# An antibody against Entamoeba profilin-1

The starting design is an antibody Fv lying across both ends of profilin-1, an actin-binding protein from Entamoeba histolytica. Its light chain follows the N-terminal helix, CDR-H1 and CDR-H2 cover the C-terminal helix and tail, and CDR-H3 reaches both termini.

Target: MSWQSYVDSFLVGAGKGMGGAIIGLQGGVWAASANCTPSAQESVAIGTACASNIAGLQQTGVVIGGKKYMITRVDADEGTAMGKKGAEGISIYKTKQAVIIGYFSDASVSAGQNSDATYKCAKYLMDAGY

Starting design: VH: EVQLVQSGAEVKKPGESLKISCKGSGYSSTHTFIGWVRQMPGKGLEWMGMIALARLKPYYSEKFKVQVTISADKSISTAYLQWSSLKASDTAMYYCARRQPGDPIDPNYWGQGTLVTVSS VL: DIVMTQTPLSLSVTPGQPASISCRSSQSLDGSNGNANLHWYLQKPGQSPQLLIYEGSNRASGVPDRFSGSGSGTDFTLKISRVEAEDVGVYYCMQDTPETPTFGQGTKVEIK

A model of the two together, with the target as the first chain:
């Protein structure tokens, strides 16, 4: 089952206008939806920040596809972060080997719904030892 | 290489319990799901569920959720399929299959099958 | 669960002639990257299933090029350009999701 299947099933399929990405902790995009595609450089910045100090994202923000999201919440103990750019939002969940990013843009989707979808994907990968 | 070896055929009566096994080799128990597939006589393949070996987390299809128990012992890379009370309708061939996250060609490794016959 | 419907359920083919098997899903299987979440398996008599086509159109290793997959959305097709005796068995489509993949009913292919 490809990494793209995880993005499609857990993130894109979770709601209208949703999407996301899975990246490695040292960078590298394992899979992404068109509406949430980090560049190689962006994936390194996100992965290494999550691996070393996820709270630091509140200072730097997160850039995905050239769009900068302001990080409004971090839970360092759970390895999570949430951010916004206007009506668009992201949720970030770090695992032992990856970073799961959930994206939403549609007004019918709450930040909580997006965070729940991101968690379900991350938990599924954690259950398999990622 | 990667192999999945299932326990032998079973002949049982209705109401009896049964636990069949799928032992894997040639891979790490991390990053692995073991799935179970039923094939009733003359019928097609049905996905029953799977177990993530790293954390021993089972996932069931809705149809089988209360009919069977999926478990594993990761120290011996073995997954199990279990019935507390067999019915005649449980007569089928049961396959195990390996799924690996990030591998688009899965399941690509299947066990040889275990024939379970339940008759009065 | 996503329902997979195959047609025909049985197919009798003269050796060397083409065969075509249809698979329809209850919802779109299009992936966001353009790949379909759809696989094809062959179960030869007395054997476990073997993967033929993954992600809609990609042949698995060792699969002859007379096998091809196509389609998108809810409609998918497996074609065998020239059926050989070794192609006898039951063909299944399978939709691939992390939690609950599902199979079509199967299409039995026989040689006349």
């Amino acid at each position: 089952m490809s990494w793209q299947s995880y993005v499609d099933s857990f993130l894109v399929g979770a709601g209208k206008g949703m999407g996301g990405a899975i990246i490695g902790l040292q960078g590298g995009v394992w899979a992404a939806s068109a509406n949430c595609t980090p560049s190689a450089q962006e994936s390194v910045a996100i992965g290494t920040a999550c691996a070393s100090n996820i709270a630091g994202l509140q200072q730097t923000g997160v850039v995905i596809g050239g769009k900068k999201y302001m990080i409004t919440r971090v839970d360092a103990d759970e390895g999570t972060a949430m951010g916004k750019k206007g009506a668009e939002g992201i949720s970030i969940y770090k695992t032992k080997q990856a970073v799961i990013i959930g994206y939403f843009s549609d007004a019918s989707v709450s930040a909580g719904q997006n965070s729940d979808a991101t968690y379900k994907c991350a938990k599924y990968l954690m259950d398999a030892g990622y | 290489e990667v192999q999945l070896v299932q326990s032998g055929a079973e002949v049982k009566k209705p109401g009896e319990s049964l636990k069949i096994s799928c032992k894997g080799s040639g891979y790490s128990s991390t990053h692995t799901f073991i799935g179970w597939v039923r094939q009733m006589p003359g019928k097609g393949l049905e996905w029953m569920g799977m177990i993530a070996l790293a954390r021993l987390k089972p996932y069931y299809s809705e149809k089988f959720k209360v009919q069977v128990t999926i478990s594993a012992d990761k120290s011996i890379s073995t997954a199990y399929l279990q019935w507390s009370s067999l019915k005649a309708s449980d007569t089928a061939m049961y396959y195990c299959a390996r799924r690996q996250p990030g591998d688009p060609i899965d399941p690509n490794y299947w066990g040889q099958g275990t024939l379970v016959t339940v008759s009065s | 669960d996503i329902v997979m419907t195959q047609t025909p359920l049985s197919l009798s083919v003269t050796p060397g002639q083409p065969a075509s098997i249809s698979c329809r899903s209850s919802q779109s299987l299009d992936g966001s990257n353009g790949n379909a979440n759809l696989h094809w398996y062959l179960q030869k008599p007395g054997q476990s299933p073997q993967l033929l086509i993954y992600e809609g159109s990609n042949r698995a290793s060792g699969v002859p090029d007379r096998f091809s997959g196509s389609g998108s959305g809810t409609d998918f097709t497996l074609k065998i350009s020239r059926v050989e005796a070794e192609d006898v068995g039951v063909y299944y489509c399978m939709q691939d999701t992390p939690e609950t993949p599902t199979f079509g009913q199967g299409t039995k292919v026989e040689i006349k």

All structures and binding effects here are predictions from modelled interfaces, not measurements. Numbering is sequential along each chain. Antibody residues are marked heavy or light, and unmarked residues belong to the target. Each design modifies the best so far, called the working design.

## CDR-H2 and the C-terminal helix

With heavy A52→Y, computed binding goes down sharply. The alanine rests against D127, whereas tyrosine also reaches A128, and heavy H31 loses its hydrogen bonds to Q97 and G129. The bulky ring probably shifts the fit against the target's tail. Alanine stays.

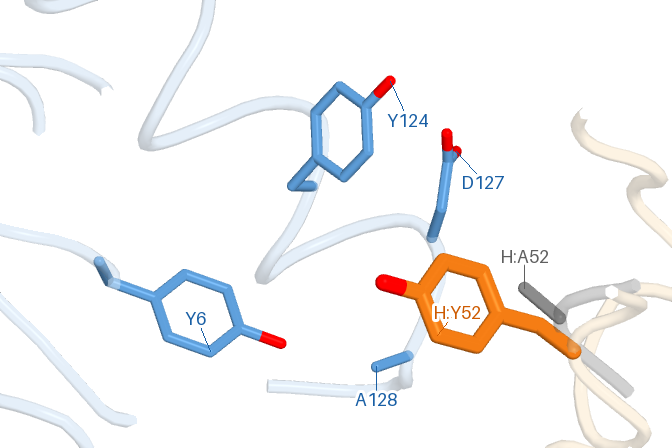
Heavy A52→Y near Y124, D127 and A128, with the old side chain gray, the new one orange and target residues blue. Only one of the repeated predictions is pictured each time, with dashes for its possible hydrogen bonds; a bond that most other predictions lack is treated as absent in the text.

## CDR-L1, CDR-H1 and the two ends of the target

Combining heavy L56→S with light G31→L, S32→T and T97→S gives a design that ranks better. Light G31 only grazes D8, but leucine lies against S5 and D8, while threonine at light 32 preserves the hydrogen bonds to Q4 and D8. The other two positions make little or no contact. Covering more of the helix with leucine is a plausible cause, though it is not isolated. All four mutations enter the working design.

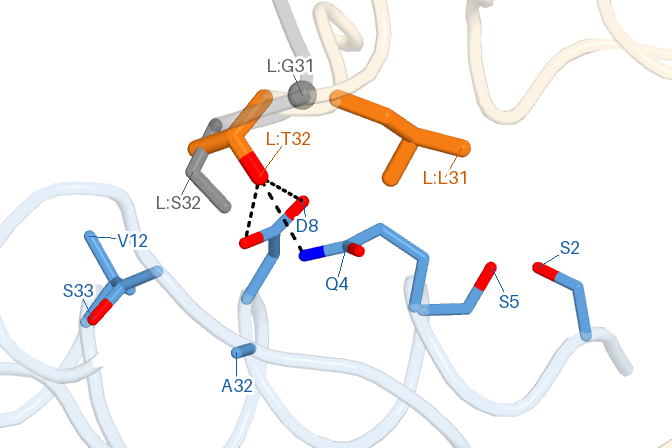
Light G31→L and S32→T beside Q4, S5, D8 and S33.

Heavy H31→Y with light T32→S, N37→S and P101→F ranks about the same. Tyrosine keeps the backbone bond to A128, and light 101 stays off the target. Hydrogen bonds to Q97, Q4 and S5 disappear, suggesting that they matter little or that their loss is offset. None of these mutations is kept.

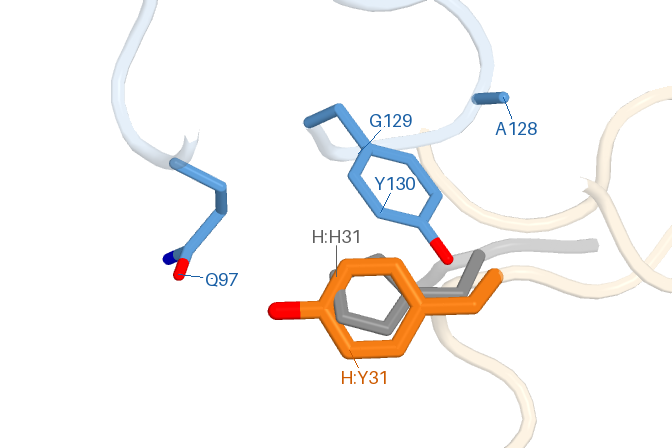
Heavy H31→Y beside Q97, A128, G129 and Y130.

## Around M1 and the aromatic patch

Light D96→L, in CDR-L3, nudges computed binding up and is carried forward. Both side chains touch M1. Leucine may suit the nonpolar methionine, but no new contact explains the gain.

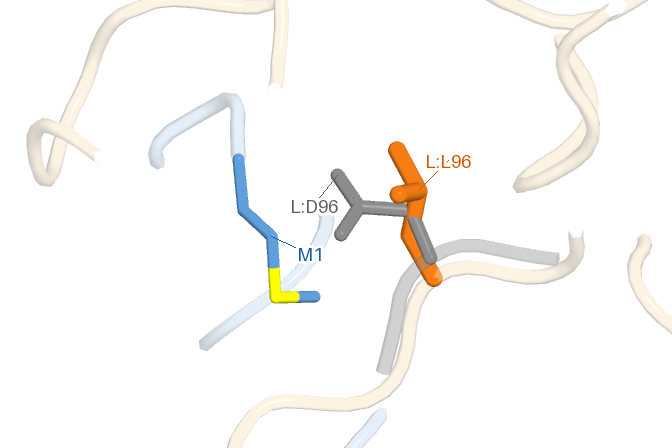
Light D96→L beside M1.

Light E99→Y, in the same loop, leaves the ranking level and is set aside. Glutamate touches Y124, and tyrosine adds F10. Heavy Y59 loses its packing against Y124, however, which may cancel the benefit.

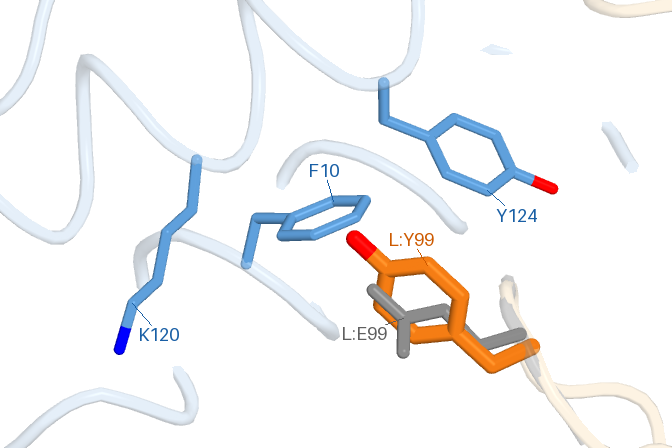
Light E99→Y near F10, K120 and Y124.

Computed binding holds steady with heavy D103→V in CDR-H3. This position bonds to M1 through its backbone, which valine can do as well. Aspartate remains.

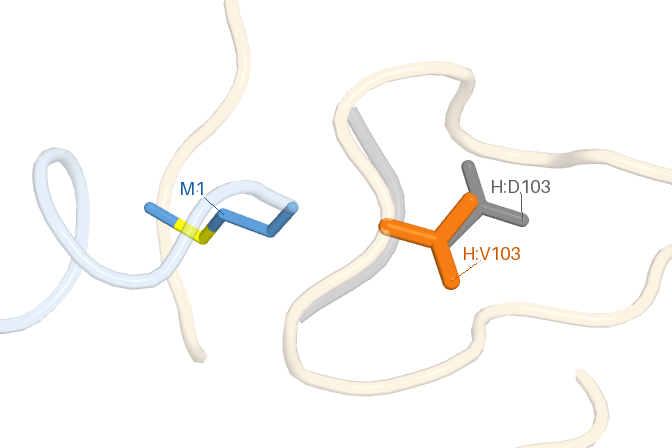
Heavy D103→V beside M1.

Light G56→A, in CDR-L2, makes no appreciable difference and is not adopted. Neither residue has a lasting contact with the target.

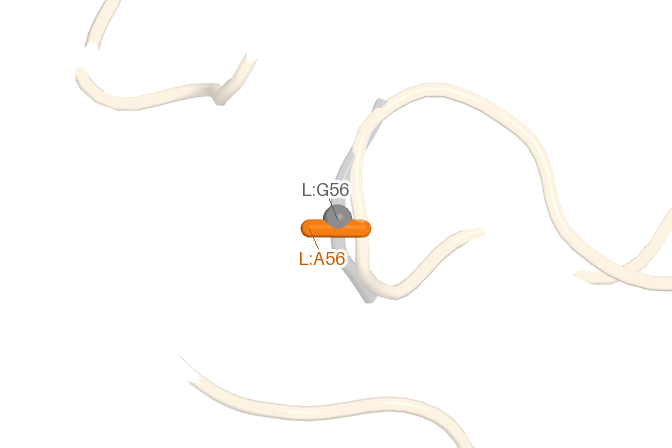
Light G56→A, with no target residue close enough to draw.

Heavy I105→S and N108→D with light L96→D and E99→Y rank alongside the working design, which stays unchanged. The CDR-H3 pair does not engage the target, and light 96 still touches M1. Tyrosine again adds F10 without a net gain.

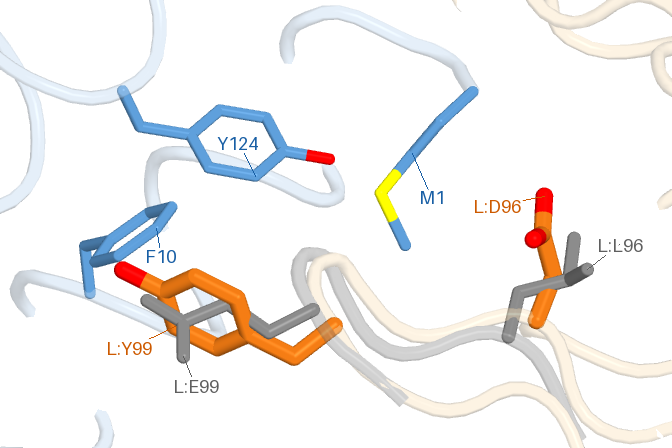
Light E99→Y and L96→D with M1, F10 and Y124.

Heavy Q100→K and P107→L with light G56→A and L96→D rank slightly better. The restored aspartate accepts a hydrogen bond from the M1 backbone, which leucine's side chain cannot do, and heavy F33 and heavy P101 also close against M1. The other mutated positions brush the target at most. A snugger fit around M1 may explain the gain, but aspartate cannot take the credit, since replacing it helped slightly before. All four mutations are kept.

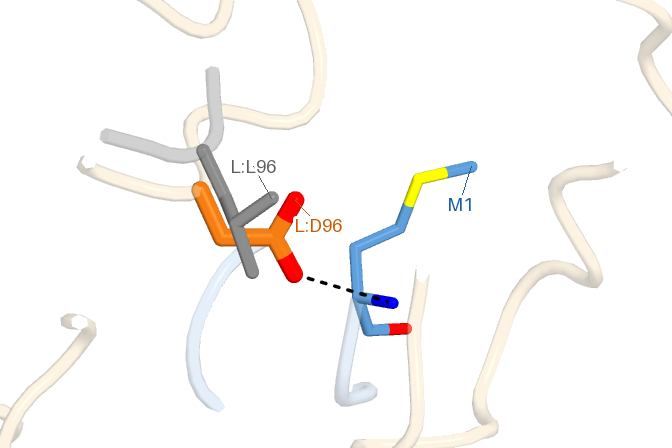
Light L96→D beside M1.

On this new background, light E99→Y leaves computed binding essentially unchanged. Glutamate now touches both F10 and Y124 and forms a salt bridge with K120. Tyrosine keeps the aromatic contacts but gives up the charge pair, and is not retained.

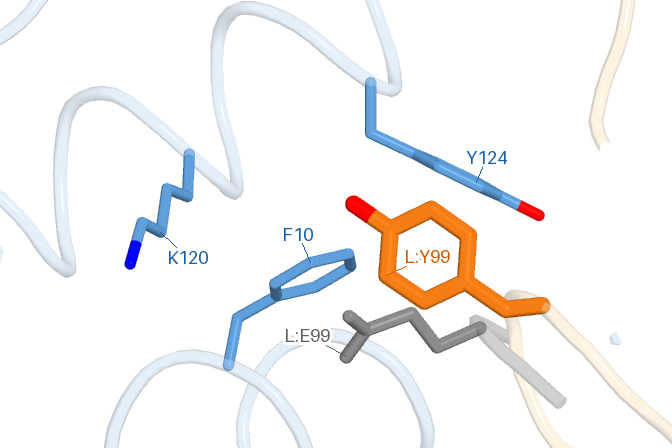
Light E99→Y with F10, K120 and Y124.

## Along the C-terminal helix and tail

Heavy A54→N, in CDR-H2, ranks about the same, so alanine stays. Asparagine still touches A128 and adds a hydrogen bond to the D127 backbone, while heavy R55 loses its own backbone bond there. One bond seems to replace another.

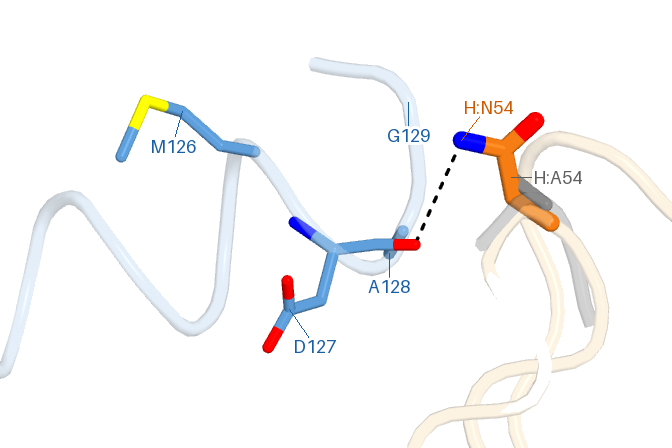
Heavy A54→N near M126, D127 and A128.

The ranking hardly moves with light E99→I, and glutamate remains. Isoleucine touches F10 but loses Y124 and the K120 salt bridge. As with tyrosine, the charge pair appears dispensable, perhaps because pairing charges costs them favorable contact with water.

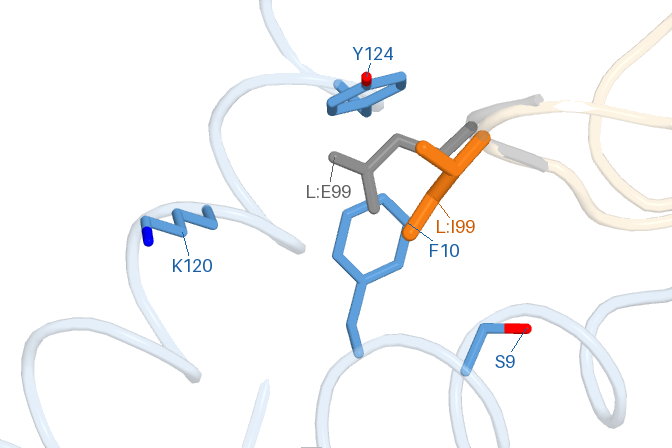
Light E99→I near S9, F10, K120 and Y124.

Heavy H31→G, in CDR-H1, has little effect on computed binding. Removing the side chain sacrifices the Q97 hydrogen bond and the Y130 contact, while the backbone bond to A128 survives. Histidine is retained, though its ring appears to contribute little.

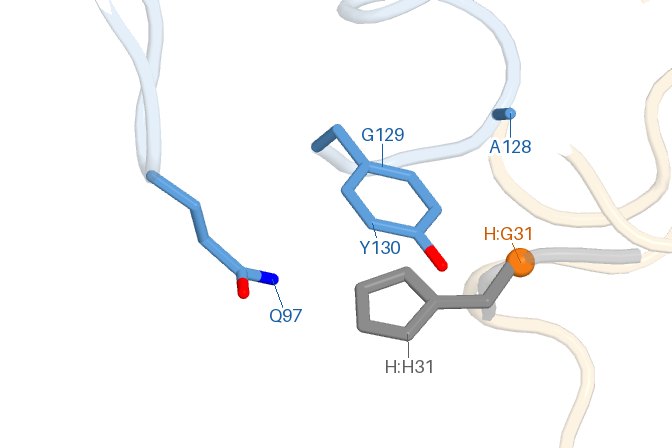
Heavy H31→G beside Q97, A128 and Y130.

Next door, heavy T32→I ranks level and is left out. Both side chains only skim A128, so the added nonpolar surface probably has little to cover.

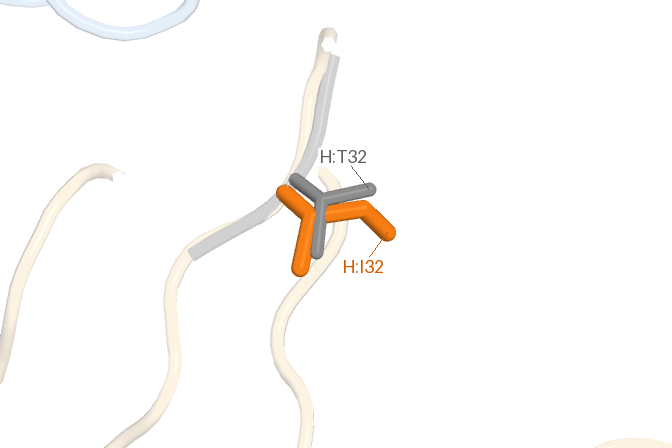
Heavy T32→I, with no target residue near enough to show.

## CDR-H3, CDR-L1 and the surface around W3

Heavy H31→N and P101→A with light T32→S and N33→S leave computed binding about where it was. The proline nestles among M1, W3, Y6 and Y130, whereas alanine reaches only Y130. Heavy 31 loses Q97, but the serines maintain the D8 bonds and Q4 contact. New hydrogen bonds elsewhere to M1, S2 and S5 may compensate. The working design stands.

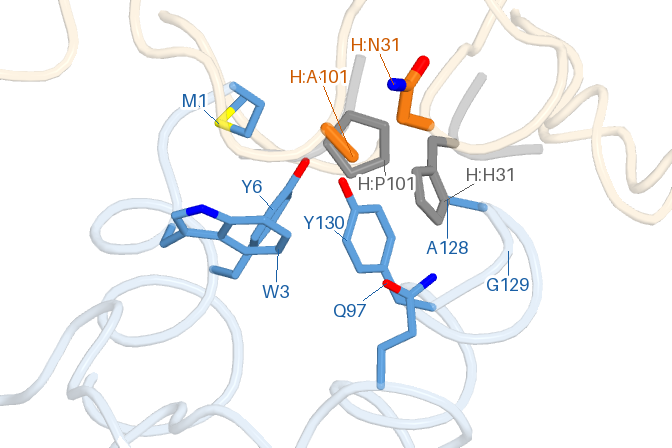
Heavy P101→A and H31→N with M1, W3, Y6, Q97 and Y130.

Heavy H31→N and P101→A with light L31→Y and N33→S rank worse and are dropped. Tyrosine bonds to S2 but abandons leucine's contact with D8, and light T32 loses its D8 hydrogen bonds. Heavy A101 now touches only W3. The previous design shares three of these mutations, so suspicion falls on the tyrosine and the release of D8, although the two designs also differ at light 32.

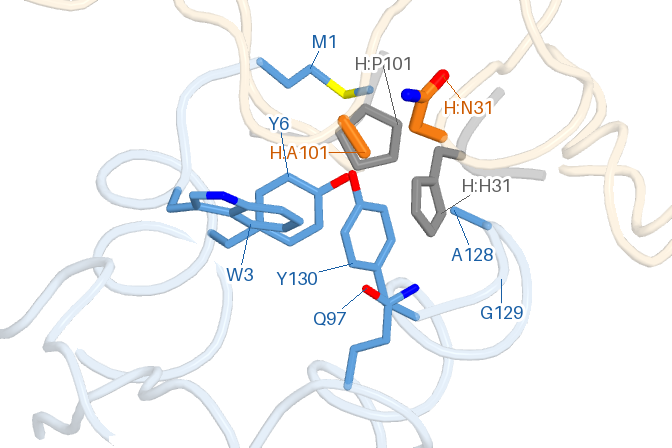
Heavy P101→A and H31→N near W3, Y6, A128 and Y130.

With heavy R55→K and G102→N plus light D30→L and D96→F, computed binding goes down steeply. Lysine still touches D127 but loses arginine's salt bridge to it and the hydrogen bond to the M126 backbone. Asparagine trades glycine's backbone bond to M1 for contact with W3. Phenylalanine loses aspartate's M1 bond and scarcely reaches that residue, and light 30 gives up a faint contact with D8. Loosening both ends of the target probably explains the fall, but no single mutation can be blamed. None is kept.

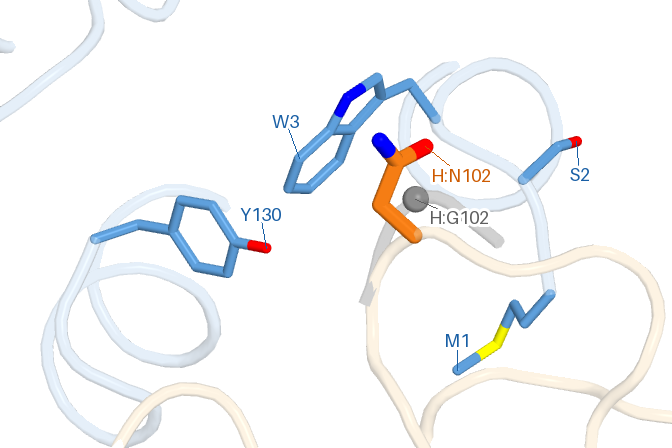
Heavy G102→N near M1, S2, W3 and Y130.

## The whole interface

The best design carries heavy L56→S, Q100→K and P107→L with light G31→L, S32→T, G56→A and T97→S, and light 96 is back to its original aspartate. It ranks far better than the start, and its interface is predicted with confidence.

Final design: VH: EVQLVQSGAEVKKPGESLKISCKGSGYSSTHTFIGWVRQMPGKGLEWMGMIALARSKPYYSEKFKVQVTISADKSISTAYLQWSSLKASDTAMYYCARRKPGDPIDLNYWGQGTLVTVSS VL: DIVMTQTPLSLSVTPGQPASISCRSSQSLDLTNGNANLHWYLQKPGQSPQLLIYEASNRASGVPDRFSGSGSGTDFTLKISRVEAEDVGVYYCMQDSPETPTFGQGTKVEIK

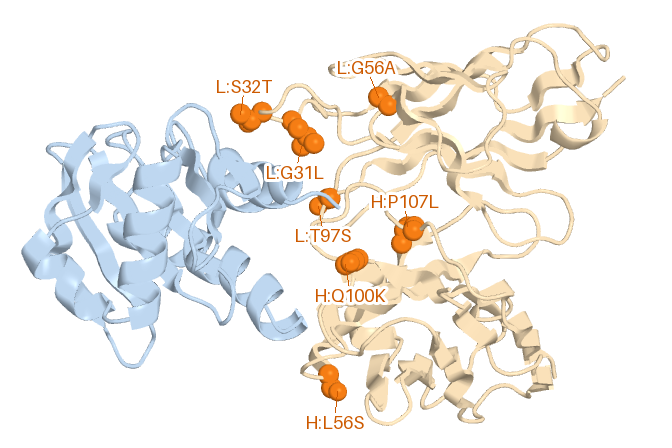
The final complex, with the target pale blue, the antibody pale orange and side chains that differ from the start as orange spheres.

The predictions favor a binder that holds both ends of this target. Along the N-terminal helix, they favor leucine at light 31 beside a small hydroxyl side chain, serine or threonine, at light 32 to bond with D8. M1 is held by the CDR-H3 backbone around heavy G102 and by light 96, where aspartate or leucine serves. At the C-terminal helix, the favored arrangement is a small residue at heavy 52 and arginine at heavy 55 to engage M126 and D127. Heavy Y59 and light P98 also cover the helices, but alternatives there are untested.

Heavy 31 and light 99 accept varied side chains without predicted gain, so an extra contact is not automatically an improvement. The clearest thing to avoid is a bulky ring at heavy 52. On the less direct evidence of combined mutations, the predictions also disfavor tyrosine at light 31 and changes that strip the polar bonds to D8, or to M1 and D127 together.